User: I have a 93-residue minibinder and its target, a phage tail assembly chaperone from Pseudomonas aeruginosa. How does the starting design sit?
Target: MFFYCPKTGGFYSPDIHGEQMPEPSELWPLTDEEYEELLDAQSQGLLIVASEDGKPLASAPPPLEGEALATLERNWRDRQLDTTDALVARHRDELEVGSTTLSTEQYQALQAYRRQLRDWPETGEFPLAEHRPVAPDWLDALFADGVL
Starting binder: SKEEVEIVADIIFEGLISEDEKIRKNAARALEYYLNNGESINSRDLALRLIVEKAIKEGKAGEVLEQLKKIKAGYLMREALEYYIRKLKRALN

Expert: It sits mainly through helix 2, helix 3, helix 5 and the loop before helix 5. On helix 2, Y33 rests against target G9. On helix 3, I41 covers target T71 and L72, N42 hydrogen-bonds target N75, and D45 forms a salt bridge with target R79. In the loop, Y75 meets target L64 and L76 meets target L72. On helix 5, E79 pairs with target R132, K87 with target D82, Y83 contacts target R79 and D82, and R90 reaches the tail end of the target, around V147 and L148. All of this, and every effect discussed below, comes from a structure prediction model, not from an experiment, and real binding may differ.

User: I'll call the best design so far the template; a mutant replaces it only if it is predicted to bind better. May I ask whether the K72E+L76H+E79I mutant binds the target more or less avidly than the template?

Expert: Less avidly, by prediction. L76 and E79 lose their contacts with target L72 and R132, and the model no longer places the binder with confidence. K72, in the same loop as L76, had no lasting contact to lose. A likely reason is that isoleucine cannot pair with the positive charge of R132, though the three mutations aren't separated. The template stays.

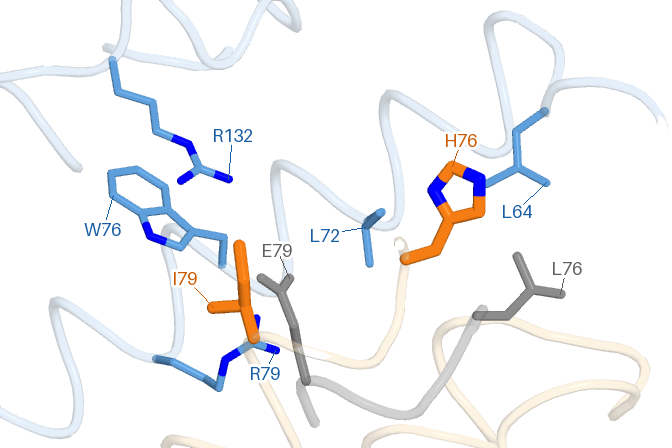
L76H and E79I near target L64, L72, W76, R79 and R132, with the old side chains gray, the new ones orange and the target's residues blue. These views use one predicted model apiece and draw its polar contacts as dashes; a bond that most other predictions lack is treated as absent in the text.

User: Say whether R29Q+D45L hurts or helps the binder's binding to the target.

Expert: It is predicted to hurt, and the binding pose becomes uncertain. R29, on helix 2, makes no lasting contact in the template, whereas D45, on helix 3, holds target R79 through a salt bridge. Leucine has no charge to offer that arginine, which probably accounts for at least part of the loss. The template is unchanged.

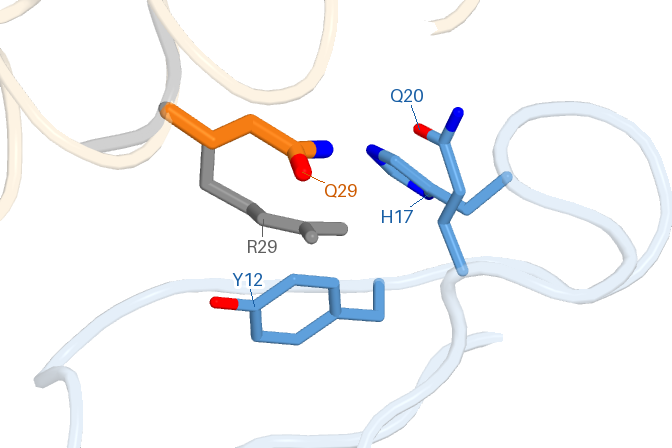
R29Q laid onto the template's pose, near target Y12, H17 and Q20.

User: Is R29I+Y33H+D45E tolerated without loss of affinity?

Expert: Yes, and predicted affinity even improves. On helix 2, I29 now rests against target I16, where R29 touched nothing steadily, while H33 makes only light contact with target T8, G9 and G10 in place of Y33's firmer hold on G9. On helix 3, E45 keeps the salt bridge with target R79 and also touches target N75. Y83 gains a hydrogen bond to the backbone of target R79, and R90 shifts from target L148 to F143. The new apolar contact at I29 may help, but no single mutation can claim the gain. All three enter the template.

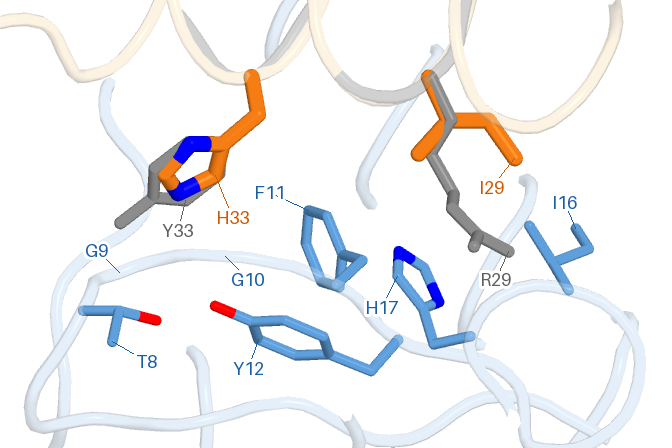
R29I and Y33H, with the old binder laid onto the new pose, near target T8, G9, G10, F11, Y12, I16 and H17.

User: If N26A+E45D were made on this new template, would you call the result a stronger or weaker binder?

Expert: Neither; it is predicted to be comparable. On helix 2, N26 hydrogen-bonds the backbone of target I16, and alanine gives that up for slight contact with I16 and H17. On helix 3, D45 keeps the salt bridge with target R79 but leaves N75. Elsewhere H33 and R78 gain hydrogen bonds to the backbone of target G9 and S43, while Y83 and R90 lose contacts with target R79 and F143. These changes may roughly cancel. The template keeps N26 and E45.

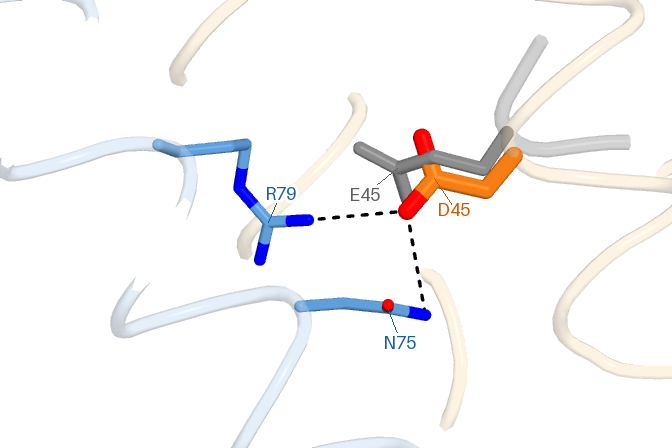
E45D near target N75 and R79.

User: Is the interaction with the target likely to be reinforced by E45K+Y75N+N93M?

Expert: No, it is likely undermined, and by a large margin. E45 pairs with target R79, and lysine would set one positive charge against another, a plausible cause of trouble. Y75, in the loop, also gives up its aromatic ring beside target L64. N93, at the binder's end, had no lasting contact. The model finds no dependable pose for this mutant, so its new contacts can't be read, and the template stands.

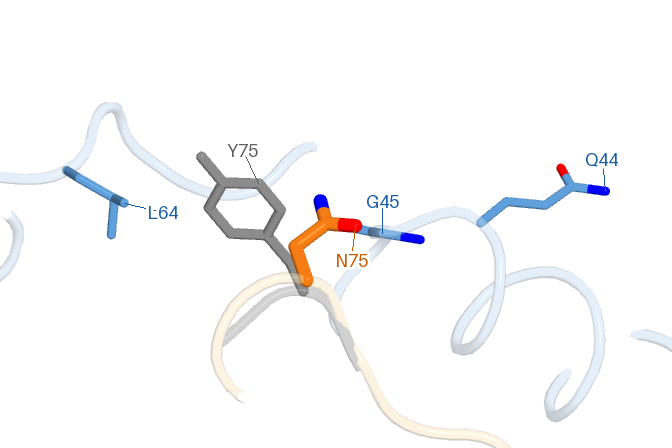
Y75N laid onto the template's pose, near target Q44, G45 and L64.

User: May I ask whether E79R+Y84F+R90K binds more or less avidly than the template?

Expert: Far less avidly, the model predicts, again without a trustworthy pose. All three residues lie on helix 5. E79 pairs with target R132, Y84 rests against target R79, and R90 against target F143. E79R puts like charges face to face, which probably matters, but the other two mutations could contribute. Nothing is carried forward.

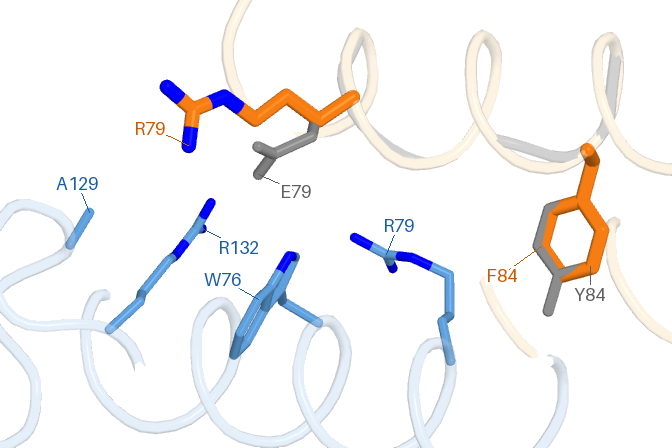
E79R and Y84F laid onto the template's pose, near target W76, R79, A129 and R132.

User: Say whether N26Y+E79L+R90H hurts or helps.

Expert: It is predicted to hurt badly, and the pose is lost. N26Y replaces a compact polar residue next to target I16 with a bulky aromatic one. E79L removes the charge that pairs with target R132, and R90H changes the residue lying on target F143. Losing the E79 charge is a reasonable suspect, though the mutations can't be told apart. The template remains.

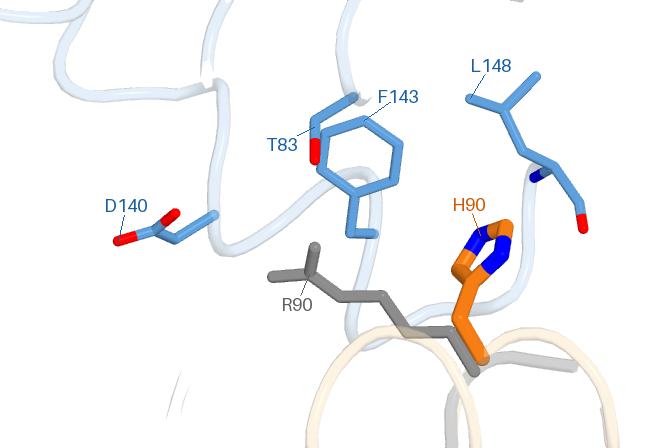
R90H laid onto the template's pose, near target T83, D140, F143 and L148.

User: Is H33Y+Y83R+R90K tolerated without loss of affinity?

Expert: No, a large loss of affinity is predicted, with no reliable pose. H33Y restores the starting tyrosine near target T8, G9 and G10. On helix 5, Y83 lies against target R79 and hydrogen-bonds both its backbone and target T83. Arginine there would bring a positive charge up to R79, which may repel it. R90K alters the contact with target F143. The template is kept.

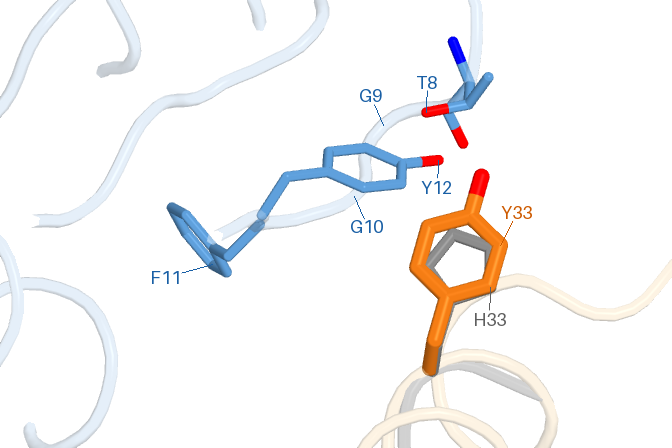
H33Y laid onto the template's pose, near target T8, G9, G10, F11 and Y12.

User: If K72R+A73V were made, would the result be a stronger or weaker binder?

Expert: Stronger, according to the prediction. In the loop, K72 only leaned on target S43. R72 forms salt bridges with target E36 and D40 and lies against L39. V73, like A73, stays at the fringe, near target Q42 and S43. I29 also picks up target F2, and R78 hydrogen-bonds the backbone of target S43. The paired charges at R72 are the likeliest source of the gain, though A73V came along. Both mutations join the template.

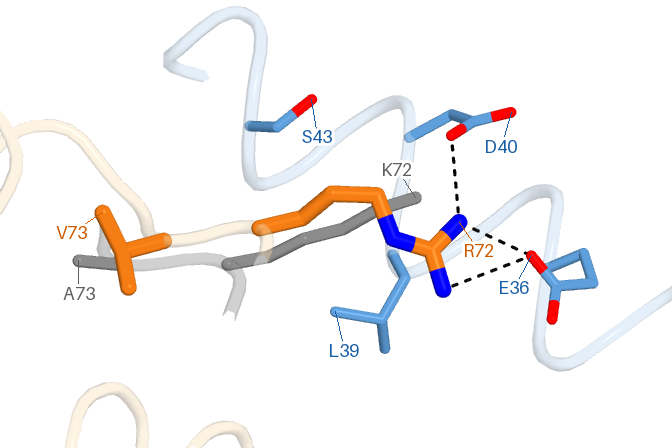
K72R and A73V near target E36, L39, D40 and S43.

User: Is the interaction likely to be reinforced by N42S+A80Y?

Expert: No, it is likely undermined, and severely. N42, on helix 3, hydrogen-bonds target N75. A80, on helix 5, has only a light touch on target R79. Tyrosine is far larger than alanine and may not fit at that close approach, but the shorter S42 could also be to blame. With the pose uncertain, the contacts can't decide, and the template stays.

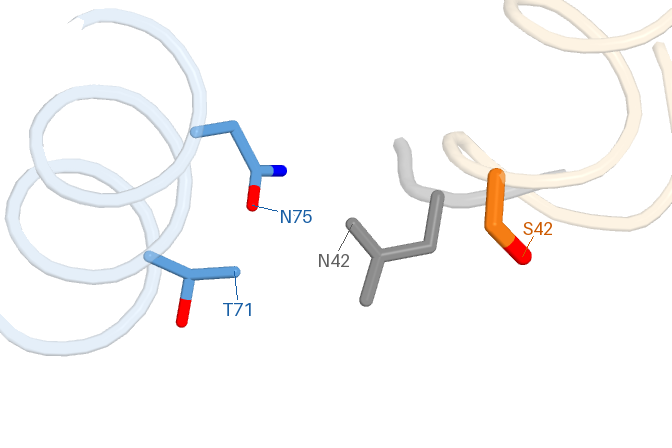
N42S near target T71 and N75.

User: May I ask whether I29V+K87T+R90E binds more or less avidly than the template?

Expert: Less avidly, as modelled. V29 keeps I29's contacts with target F2 and I16 and adds Y35, so the contacts give no reason to blame it. On helix 5, T87 loses the salt bridge with target D82, and Y83 loses its hydrogen bond to the same residue. E90 still touches target F143 and L148 but drops the hydrogen bond to L148's backbone. The lost charge pairing at K87 offers a plausible explanation. None of the three is adopted.

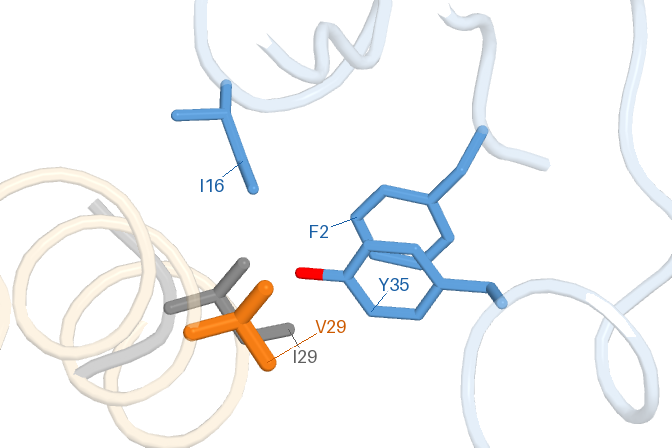
I29V near target F2, I16 and Y35.

User: Say whether I41E+R78F hurts or helps.

Expert: It is predicted to hurt severely, and the pose is no longer dependable. I41, on helix 3, lies against target A68, T71 and L72, while R78, at the start of helix 5, hydrogen-bonds the backbone of target S43. A charged glutamate suits that largely apolar patch poorly, a likely but unisolated cause, since phenylalanine can't replace R78's hydrogen bond either. The template holds.

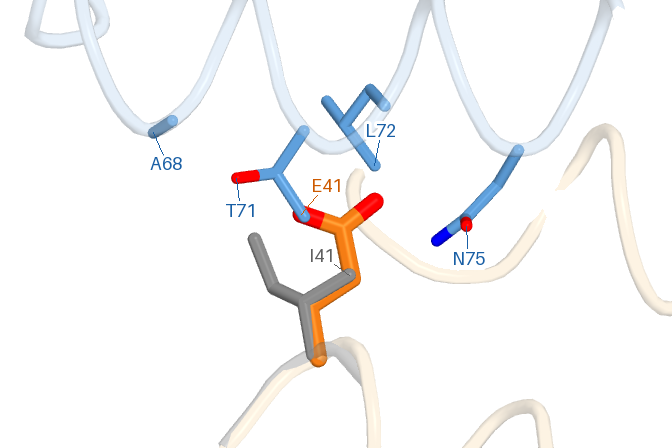
I41E laid onto the template's pose, near target A68, T71, L72 and N75.

User: Is A28L+N42D+L76V tolerated without loss of affinity?

Expert: Yes, and affinity is predicted to improve. The contacts don't really explain why. Position 28, on helix 2, has no lasting target contact before or after. D42 keeps the hydrogen bond to target N75, and V76 keeps the contact with target L64. R72's backbone gains a hydrogen bond to target Q42, but I29 lets go of F2. All three mutations enter the template.

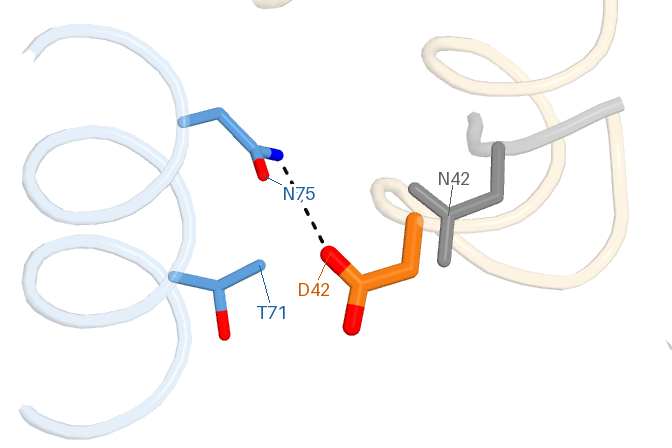
N42D near target T71 and N75.

User: If H33Y+D42E+R44Q were made, would the binder be stronger or weaker?

Expert: Weaker, by prediction, though the pose survives. H33 hydrogen-bonds the backbone of target T8 and G9; Y33 keeps only the T8 bond, while touching T8, G9 and G10. E42 trades target N75 for T71, perhaps because its side chain is longer. R44, also on helix 3, has no lasting contact either way, and I29 regains F2. Which mutation costs most is unclear. The template keeps H33, D42 and R44.

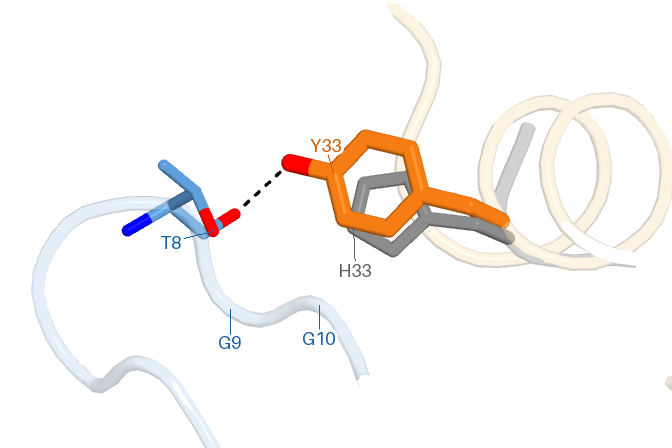
H33Y near target T8, G9 and G10.

User: Is the interaction likely to be reinforced by K22F+E32V+G74T?

Expert: No, it is likely undermined, by a wide margin. On helix 2, K22 sits against target D15 and E32 against L39; F22 makes only glancing contact with D15 and I16, and V32 has none that lasts. In the loop, T74 stays at the edge, near target Q42 and L46. N36 also loses Q42, and R72 loses its salt bridge with E36 and its backbone hydrogen bond to Q42. N26 and H33 gain contacts with target H17 and G9, evidently too little to compensate. Losing K22's positive charge beside D15 may contribute.

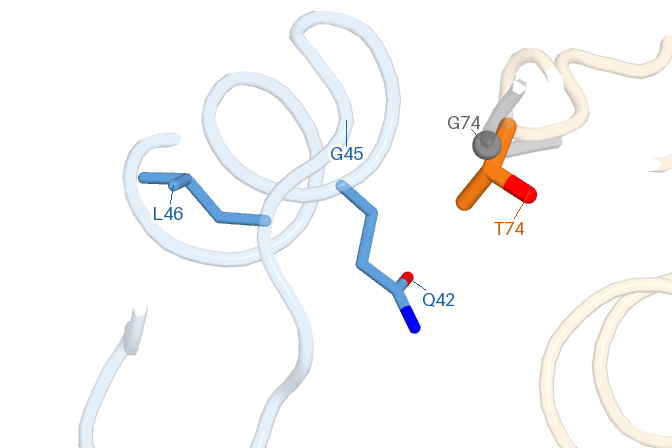
G74T near target Q42, G45 and L46.

User: Which design is best overall, then?

Expert: The template that carries R29I, Y33H, D45E, K72R, A73V, A28L, N42D and L76V. It is predicted to bind far better than the start, with a confidently modelled interface.
Final binder: SKEEVEIVADIIFEGLISEDEKIRKNALIALEHYLNNGESIDSRELALRLIVEKAIKEGKAGEVLEQLKKIRVGYVMREALEYYIRKLKRALN

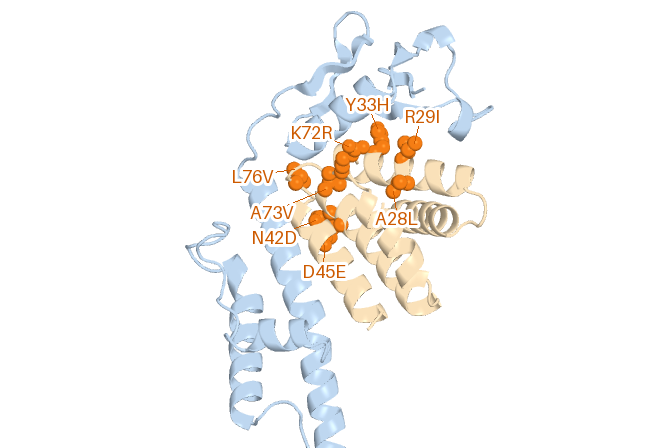
The whole final complex, with the target pale blue, the binder pale orange and the side chains that differ from the start as orange spheres.

User: So what does this target want from a binder?

Expert: Above all, the predictions favor matched charges. Position 45 wants an acid facing target R79: aspartate and glutamate both serve, while leucine and lysine appear only in weaker mutants. Position 79 wants glutamate facing target R132, since isoleucine, arginine and leucine all came with losses. Position 72 favors arginine, which reaches target E36 and D40. K22 beside target D15 is also worth keeping.

Apolar side chains suit position 41, against target A68, T71 and L72, position 29, near target I16, and position 76, near target L64. Position 42 favors asparagine or aspartate, which hydrogen-bond target N75; serine and glutamate came with losses. Histidine looks preferable to tyrosine at 33, by the backbone of target T8 and G9. Y75, Y83, Y84, R78 and R90 are best left alone, as every mutant that changed one of them was predicted to be weaker.

What to avoid is like charges facing each other, a charge on the apolar patch under I41, and probably added bulk at A80. Most of these mutations were tried in company, so each lesson is a lean in the predictions, not a proven rule.